Antibody substitutions at the surface of a bacterial DUF4440 protein

The target was a bacterial DUF4440 domain-containing protein. Its binding site combined a helix, neighbouring strands, several loops and the C-terminal tail, and the binder was an antibody Fv. Nothing was measured: all structures and outcomes below came from computational prediction.

Target sequence: MEPCLDTDPALLDVLETLRRLEPIFHRPEQGTRREDFERMTEADFWEVGASGQRYSRNYVLGVLDARHGHIGDAFWQTSDFRCQAIAPDNYLLTYTLAQSTRTTRRATIWRRTADGWKIVYHQGTVVAAT

Starting antibody: VH: QVQLQESGPGLVKPSETLSLTCTVSGFSLTNVYDHWVRQAPGKGLEWLGVINDKRRTYYNTPFTSRLTISVDTSKNQFSLKLSSVTAADTAVYYCARAVDDTFQHWGQGTLVTVSS VL: EIVLTQSPDFQSVTPKEKVTITCRASQSVYDELHWYQQKPDQSPKLLIKHASTLQSGIPSRFSGSGSGTDFTLTINSLEAEDAATYYCQQIYSDLITFGQGTKLEIK

This is the structural model for those sequences.
Amino acid sequence: MEPCLDTDPALLDVLETLRRLEPIFHRPEQGTRREDFERMTEADFWEVGASGQRYSRNYVLGVLDARHGHIGDAFWQTSDFRCQAIAPDNYLLTYTLAQSTRTTRRATIWRRTADGWKIVYHQGTVVAAT
Amino acid sequence: QVQLQESGPGLVKPSETLSLTCTVSGFSLTNVYDHWVRQAPGKGLEWLGVINDKRRTYYNTPFTSRLTISVDTSKNQFSLKLSSVTAADTAVYYCARAVDDTFQHWGQGTLVTVSS
Amino acid sequence: EIVLTQSPDFQSVTPKEKVTITCRASQSVYDELHWYQQKPDQSPKLLIKHASTLQSGIPSRFSGSGSGTDFTLTINSLEAEDAATYYCQQIYSDLITFGQGTKLEIK
Repeated sequence: MEPCLDTDPALLDVLETLRRLEPIFHRPEQGTRREDFERMTEADFWEVGASGQRYSRNYVLGVLDARHGHIGDAFWQTSDFRCQAIAPDNYLLTYTLAQSTRTTRRATIWRRTADGWKIVYHQGTVVAAT
Repeated sequence: QVQLQESGPGLVKPSETLSLTCTVSGFSLTNVYDHWVRQAPGKGLEWLGVINDKRRTYYNTPFTSRLTISVDTSKNQFSLKLSSVTAADTAVYYCARAVDDTFQHWGQGTLVTVSS
Repeated sequence: EIVLTQSPDFQSVTPKEKVTITCRASQSVYDELHWYQQKPDQSPKLLIKHASTLQSGIPSRFSGSGSGTDFTLTINSLEAEDAATYYCQQIYSDLITFGQGTKLEIK
């Protein structure tokens, strides 16, 4: 019942670039100040949390800024990356994120812009025990 | 369907190692996150740490040097060892299993008293 | 560490009364906050997950609300069996924490 999630060979360079940026907001080398997170996100960015609750860009930026550079989690590991072009310069990136107390499936819509890569949408879903 | 039960000595001497076992019925094999939580008499709940189905552990900061959580899949058990105990470690100890990142299954709890 | 501060610590309540318990987080936890009930000499029991979702089997008189830093547990017509201690828990951080607890007693 598991899907076959291959990335089109034409997208492997895009996949590698985006893989190095994920998990978004968990990489202090990308910056830890509000202005860094503004640079990473489009003006209409929003996300969905594990519960299905929706969060605006401004709310997310406020949460990230309030961390004061404390990213928190000492462990994360990513796997199962797939990249899919959904429109010119717009890509759906999906992957698994293992953290210390839970595992989630992540979906991020990335946009290539003149100012760099920015995210448009992010969603995480908790993987249930089986 | 999932049931958890703590077992182990109820009395431990200061400076020794507290050792508890949680026995799980209805054991799941993937994405399992099993936790230890304690509660000192008259106090609140304190999270100690977690172990997952790939044997990765993570411990609450004050316990990183003293706590070991392990699993024995052949017996459907996971265990707690807390070394160098003092009277401050007297508490009811609970094991719990997370489902969808909530602690939906708890053992009944076992009191461990640290005393000479 | 994310500190959860509950209010009140203790409340003496009358059956059929509406009861409100609050939990304030030291930083945003989005909606990744859960509520547990612990009756005397029993293990905790999950009531509310993700701030507002009622766990299966929990009476509808219980409800939860809030997001970010401010959360509320409400009991909309207290029953005698609801005398217990209530804990909020955040799981946003891998360093899981609980509130200090709110004890409800029946007058």

Residues were numbered sequentially along each chain, without an antibody numbering scheme. At the start, CDR-L1 lay against target Tyr55, Tyr59 and Val63, CDR-H1 reached the tail, and both chains met the target loop from Ser100 to Arg102. Each variant was built on and compared with the baseline, the best design so far.

1. Heavy-chain p.Val50Pro and p.Asp101Arg were made together. Val50 had only grazed target Ser100 and Thr101, while Asp101 in CDR-H3 had formed a salt bridge with target Arg102. The pair was predicted to impair binding greatly and was dropped. The antibody could not be placed reliably on the target. Repulsion between arginines or a strand distorted by proline could have been responsible.

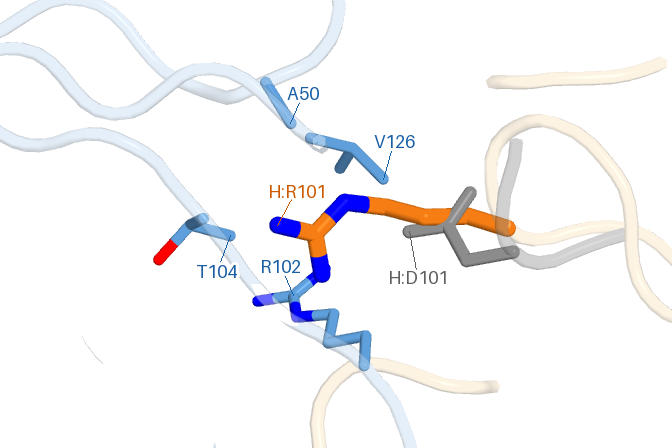
Heavy-chain p.Asp101Arg is overlaid on the earlier pose, with the old side chain gray, the new one orange, and target Ala50, Arg102, Thr104 and Val126 blue. Throughout, dashed lines are the polar contacts of just the one model drawn; the description keeps to bonds found in a majority of the models.

2. Heavy-chain p.Thr30His accompanied light-chain p.Ser28Ala. Thr30 had hydrogen-bonded to target Thr130 through both backbone and side chain; Ser28 had hydrogen-bonded to target Tyr59 and rested against Val63. This variant was expected to be a stronger binder and became the baseline. His30 kept the backbone bond and Ala28 the valine contact. The old hydroxyl groups therefore seemed dispensable, and alanine may have suited its nonpolar neighbour, but neither substitution could be credited alone.

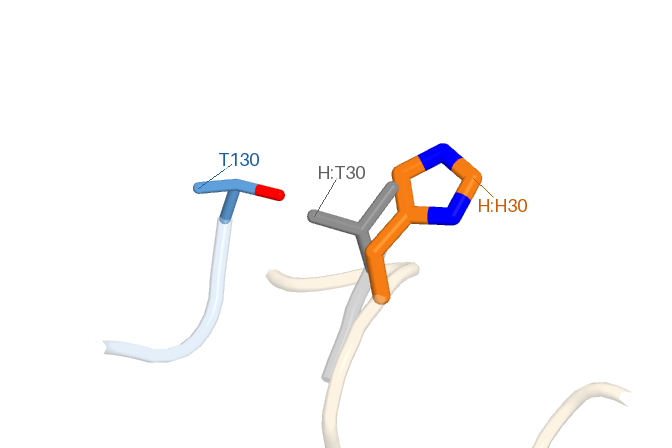
Heavy-chain p.Thr30His is shown beside target Thr130.

3. Light-chain p.Gln27Arg replaced a CDR-L1 glutamine that lay against target Arg67. It was predicted to impair binding, so glutamine stayed. The new arginine made only marginal contact with target Ala66, plausibly because its positive charge pushed it away from Arg67.

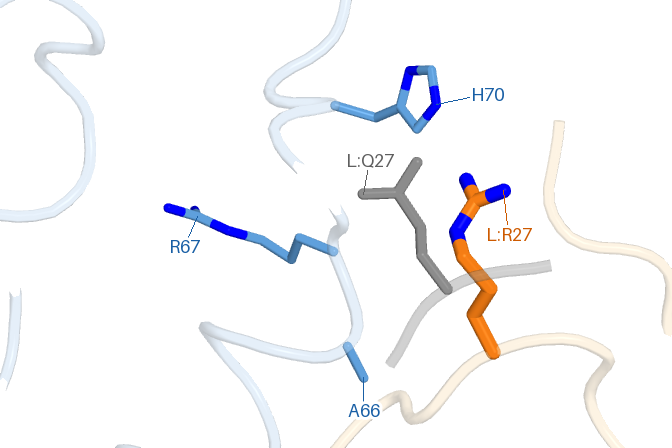
Light-chain p.Gln27Arg is shown with target Ala66, Arg67 and His70.

4. Heavy-chain p.Tyr33Trp was paired with light-chain p.Ile91Thr. Tyr33 had covered target Ser100, Thr101 and Arg102 and hydrogen-bonded to Thr103; Ile91 had touched target Thr101. A weaker binder was expected, and neither change was kept. Trp33 still covered the loop but bonded to the backbone of target Gln99 instead, while Thr91 stayed against Thr101. Heavy-chain Asn31 and Asp101 also gained hydrogen bonds. The larger ring or the more polar threonine may have cost more than these bonds returned.

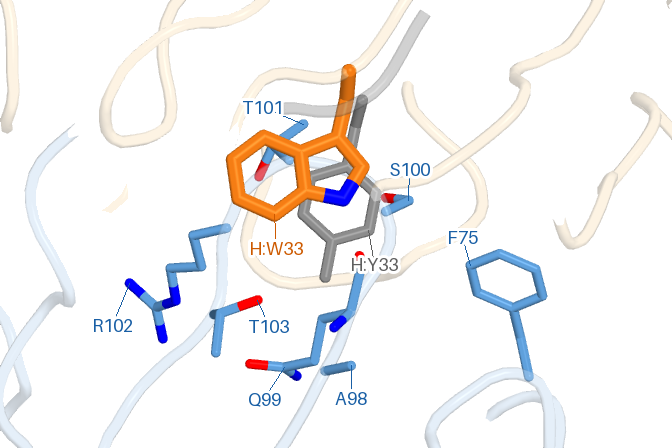
Heavy-chain p.Tyr33Trp appears with target Phe75 and the stretch from Ala98 to Thr103.

5. Heavy-chain p.Ser28Gly came with light-chain p.Asp94Asn. Ser28 had brushed the target's tail, whereas Asp94 in CDR-L3 had contacted target Phe75 and Gln99 and hydrogen-bonded to Ser100. Together they were predicted to impair binding, and the baseline stood. Gly28 remained peripheral, and Asn94 kept the aspartate's partners while adding a bond to target Asp73. The contacts did not explain the decline.

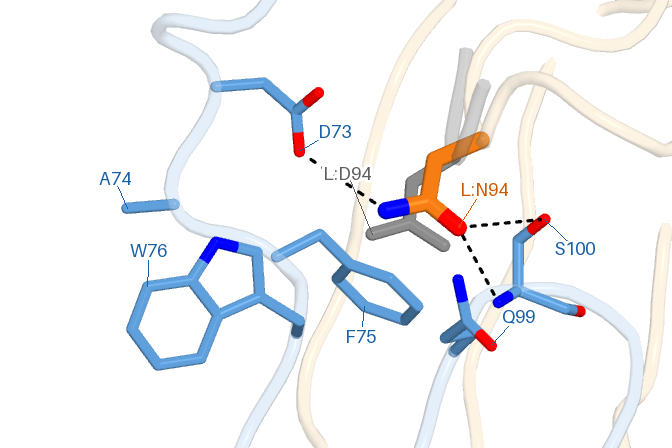
Light-chain p.Asp94Asn appears among target residues including Asp73, Phe75, Gln99 and Ser100.

6. Heavy-chain p.Asp101Ile removed the aspartate that formed a salt bridge with target Arg102 and a backbone hydrogen bond with target Thr101. The substitution was predicted to improve binding and was carried forward. Isoleucine packed against target Arg102 and Val126, while light-chain Ile91 and Asp94 gained hydrogen bonds to target Arg102 and Thr101, respectively. A buried carboxylate must shed its water, so nonpolar packing against valine and the aliphatic part of arginine may have been worth more than the ion pair.

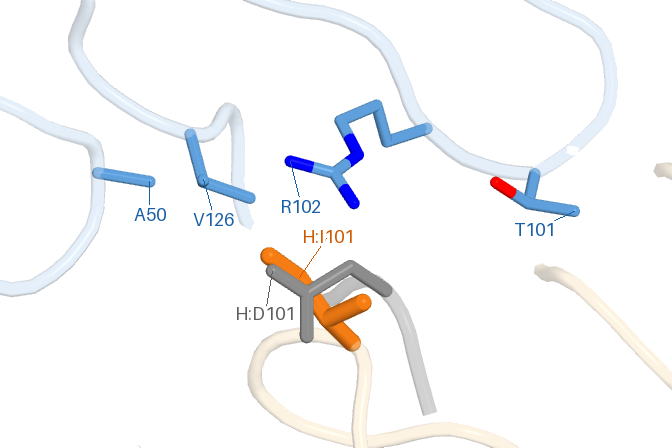
Heavy-chain p.Asp101Ile is drawn with target Ala50, Thr101, Arg102 and Val126.

7. Light-chain p.Ile96Met altered a CDR-L3 residue resting on target Thr101. The variant was expected to be a weaker binder and was discarded. Methionine reached the same threonine, but the backbone of light-chain Ile91 lost its bond to target Arg102. Branched isoleucine perhaps braced the loop better than flexible methionine.

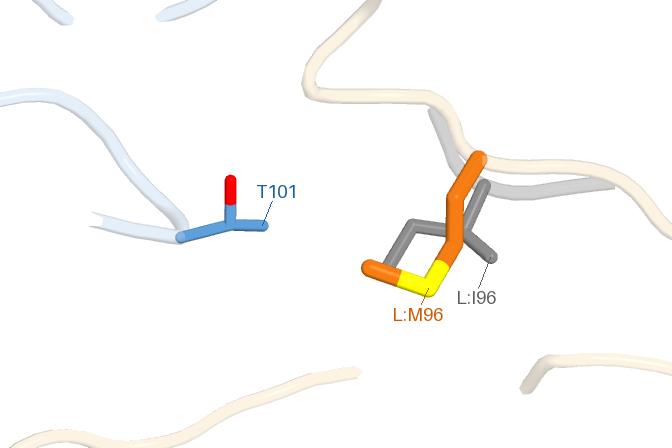
Light-chain p.Ile96Met is drawn beside target Thr101.

8. Heavy-chain p.Arg56Gly removed a CDR-H2 side chain that lay against target Phe75. Binding was predicted to be impaired, and arginine was retained. Glycine had no consistent target contact, although heavy-chain Tyr33 gained a bond to the backbone of target Thr103. Uncovering the aromatic ring probably mattered, and glycine may also have loosened the loop.

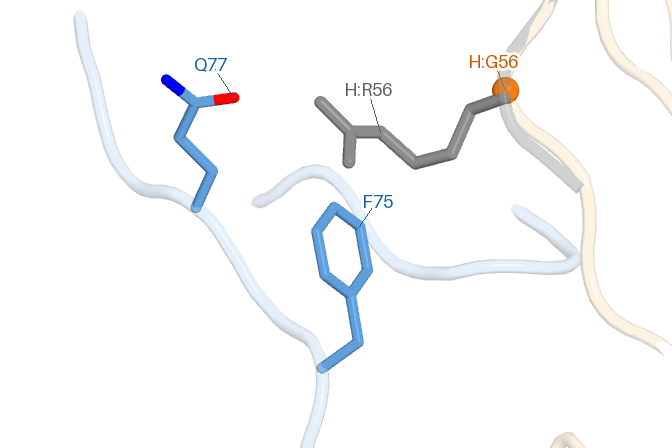
Heavy-chain p.Arg56Gly is shown with target Phe75 and Gln77.

9. Light-chain p.Asp31Ile replaced a CDR-L1 aspartate hydrogen-bonded to target Ser51 and Tyr55. A much weaker binder was expected, so aspartate stayed. Isoleucine met only target Gln53. Farther away, light-chain Glu32 lost its salt bridge to target Arg102, and heavy-chain contacts with target Val126 and Thr130 were reduced. The aspartate's polar bonds, which a hydrocarbon side chain cannot supply, apparently helped position the whole antibody.

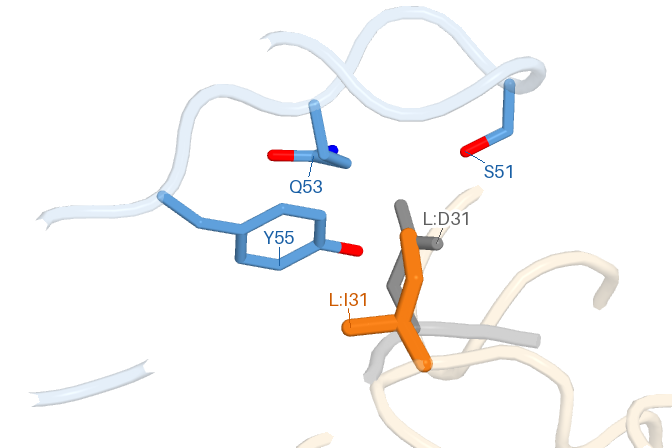
Light-chain p.Asp31Ile appears with target Ser51, Gln53 and Tyr55.

10. Light-chain p.Asp94Ala shortened a residue that now packed against and hydrogen-bonded to target Ser100 and Thr101. It was predicted to impair binding and was not kept. Ala94 instead contacted target Gly72 and Asp73, and light-chain Ile96 lost touch with target Thr101. The carboxylate had probably held CDR-L3 against the Ser100 loop.

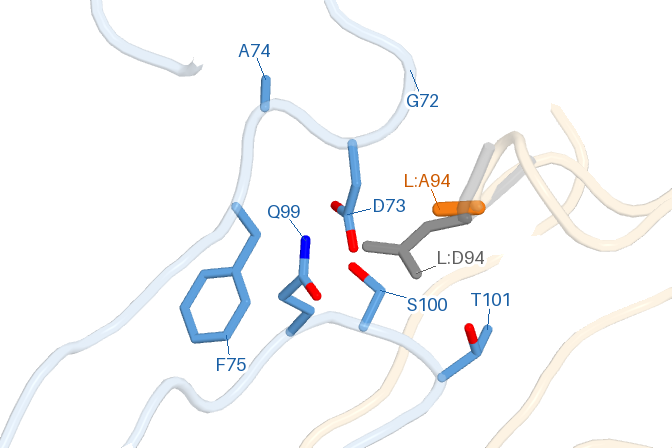
Light-chain p.Asp94Ala is drawn among target residues including Gly72, Asp73, Ser100 and Thr101.

11. Heavy-chain p.Tyr58Leu was combined with light-chain p.Tyr30Val. Tyr58 had touched target Ser100; Tyr30 had nestled against target Tyr55, Tyr59 and Val63 while hydrogen-bonding to Glu47. This combination was expected to be a far weaker binder and was dropped. Both replacements kept their packing partners, but the Glu47 bond vanished and CDR-L3 lost contacts with target Thr101 and Arg102. Losing the ring and hydroxyl of Tyr30 was a plausible cause, though it was not isolated.

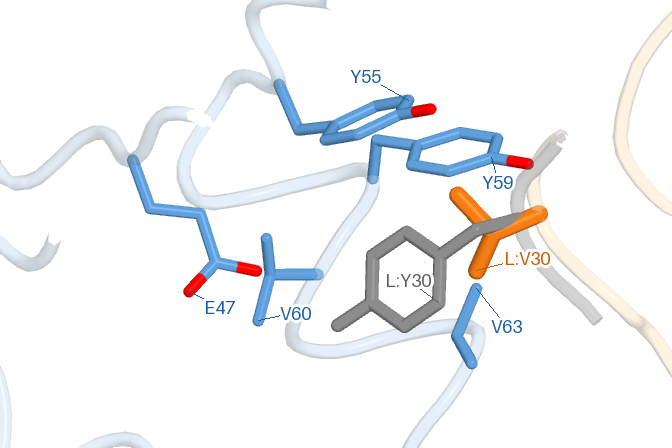
Light-chain p.Tyr30Val is shown with target Glu47, Tyr55, Tyr59, Val60 and Val63.

12. Light-chain p.Tyr92Thr took away a CDR-L3 ring that leaned on target Arg67. The change was predicted to impair binding severely, leaving the baseline in place. Thr92 bonded through its backbone to target Thr101, while light-chain Ile91 and Asp94 lost hydrogen bonds to that same loop. Despite some new packing elsewhere, CDR-L3 seemed to sit less well without the ring supporting it against the helix.

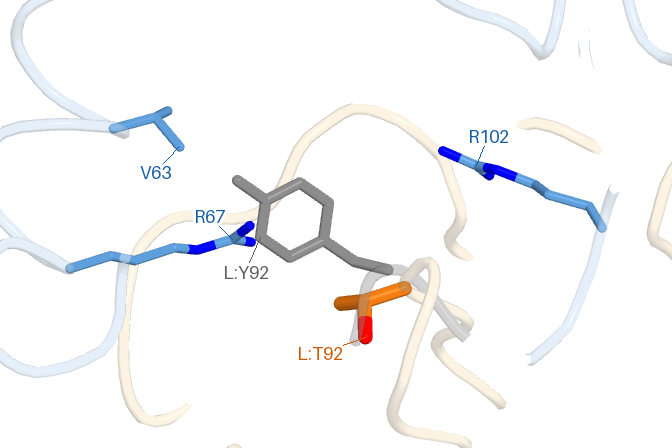
Light-chain p.Tyr92Thr appears with target Val63, Arg67 and Arg102.

13. Heavy-chain p.Tyr58Ala trimmed the CDR-H2 tyrosine lying against target Ser100. Predicted binding was essentially unchanged, and the baseline was kept. Alanine scarcely reached the serine, suggesting that the ring contributed little. This pointed toward light-chain p.Tyr30Val as the problem in variant 11, although leucine at heavy-chain position 58 was never tested alone.

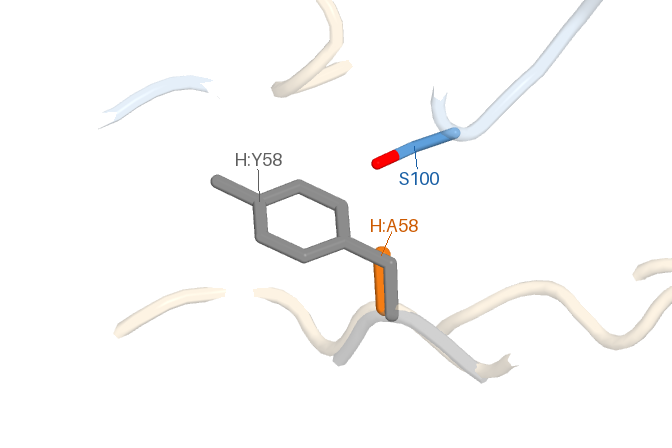
Heavy-chain p.Tyr58Ala is drawn beside target Ser100.

14. Light-chain p.Gln27Tyr replaced a glutamine that by now only skimmed target Arg67 and His70. The variant was expected to bind about as well as the baseline and was not adopted. Tyrosine packed against both residues, and light-chain Tyr92 gained a hydrogen bond to Arg67. An uncharged ring seemed tolerable where arginine had not been, but extra contact at this edge apparently added little.

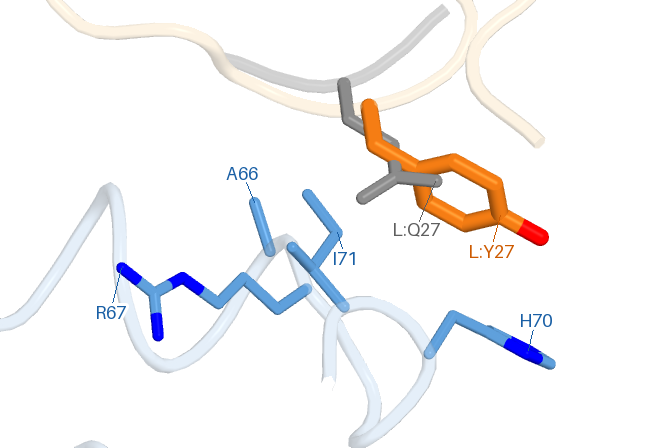
Light-chain p.Gln27Tyr is shown with target Ala66, Arg67, His70 and Ile71.

15. Light-chain p.Ile91Val shortened a residue whose backbone hydrogen-bonded to target Arg102. No appreciable change in binding was predicted, and isoleucine stayed. Valine preserved the bond, presumably because a similar branched side chain supported the same backbone shape.

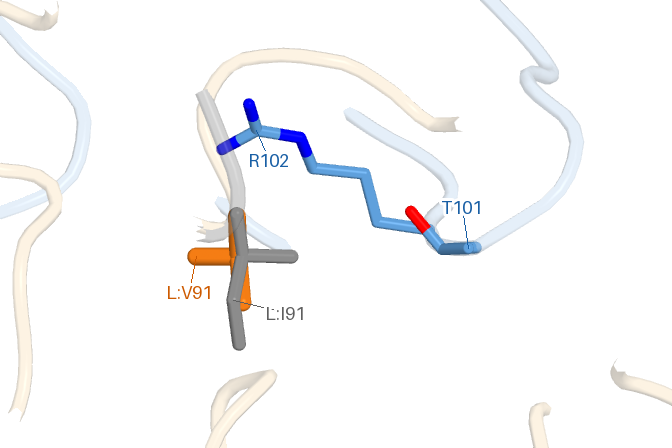
Light-chain p.Ile91Val appears beside target Thr101 and Arg102.

16. Light-chain p.Ala28Tyr enlarged the residue resting on target Val63. The result was expected to be a weaker binder, so alanine remained. Tyrosine touched both Val63 and Ala66 of the target, and the contacts offered no clear explanation. A small side chain may simply have fitted more comfortably beside the helix.

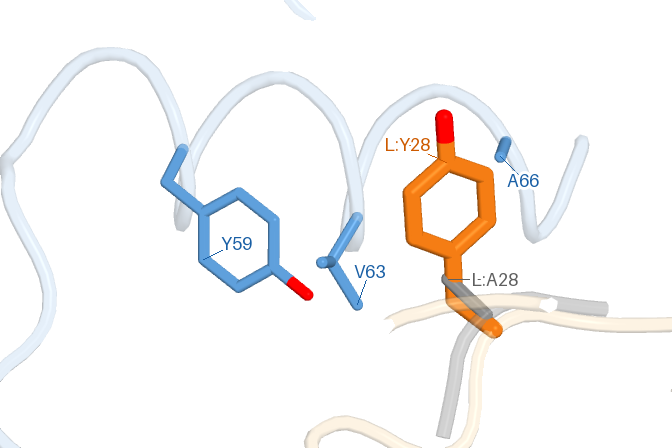
Light-chain p.Ala28Tyr is drawn with target Tyr59, Val63 and Ala66.

17. Heavy-chain p.Tyr33Lys joined light-chain p.Asp94Asn. Tyr33 had spanned target Ser100 to Thr103, and Asp94 had hydrogen-bonded to Ser100 and Thr101. The pair was predicted to impair binding greatly and was rejected. No dependable binding arrangement emerged. Lysine may have been repelled by target Arg102, but both substitutions altered the hold on the same loop, and their effects could not be separated.

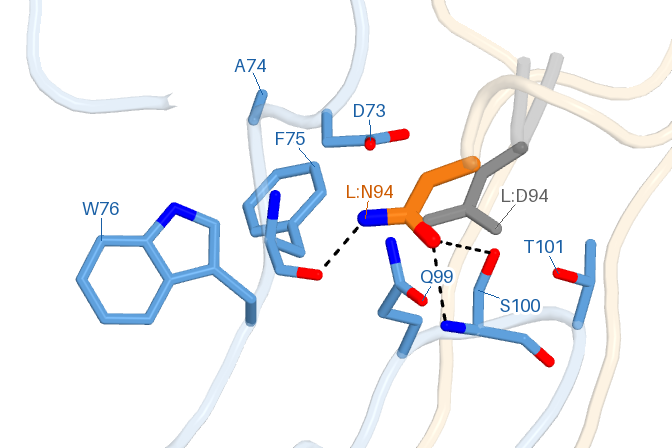
Light-chain p.Asp94Asn is shown among target residues including Asp73, Phe75, Ser100 and Thr101.

The best design overall was variant 6, carrying heavy-chain p.Thr30His and p.Asp101Ile with light-chain p.Ser28Ala. It was expected to be a much stronger binder than the starting antibody, and its interface was modelled with confidence.

Final antibody: VH: QVQLQESGPGLVKPSETLSLTCTVSGFSLHNVYDHWVRQAPGKGLEWLGVINDKRRTYYNTPFTSRLTISVDTSKNQFSLKLSSVTAADTAVYYCARAVDITFQHWGQGTLVTVSS VL: EIVLTQSPDFQSVTPKEKVTITCRASQAVYDELHWYQQKPDQSPKLLIKHASTLQSGIPSRFSGSGSGTDFTLTINSLEAEDAATYYCQQIYSDLITFGQGTKLEIK

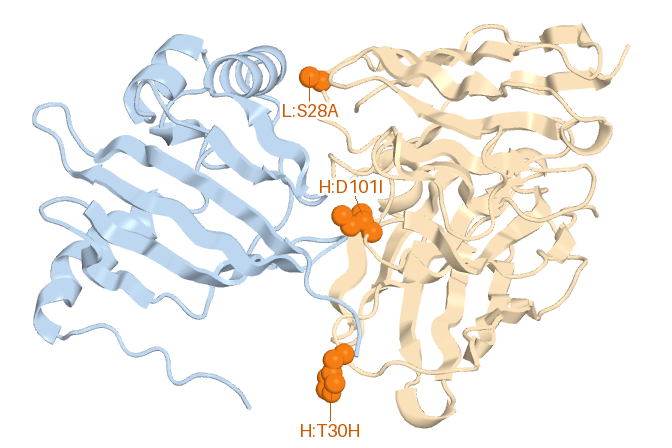
The final complex shows the target in pale blue and the antibody in pale orange, with side chains that differ from the start as orange spheres.

Around the target's Ser100 to Arg102 loop, the predictions favored a mixture of nonpolar packing and hydrogen bonding: isoleucine at heavy-chain position 101, reaching target Val126, with aspartate at light-chain 94 and isoleucine at light-chain 96. Elsewhere they favored light-chain Asp31 for bonding to target Ser51 and Tyr55, the ring of light-chain Tyr92 against target Arg67, and the long side chain of heavy-chain Arg56 over target Phe75. Heavy-chain Tyr33 and light-chain Tyr30 also appeared worth keeping, though only paired substitutions tested them.

The predictions preferred a small residue at light-chain 28, and they tolerated alanine at heavy-chain 58, tyrosine at light-chain 27 and valine at light-chain 91. They disfavored added positive charge near target Arg67, and possibly near Arg102, as well as nonpolar replacements for light-chain Asp31 and Asp94. Exchanging aspartate for isoleucine was favored where nonpolar surface lay within reach, and strongly disfavored where the aspartate anchored a network of hydrogen bonds.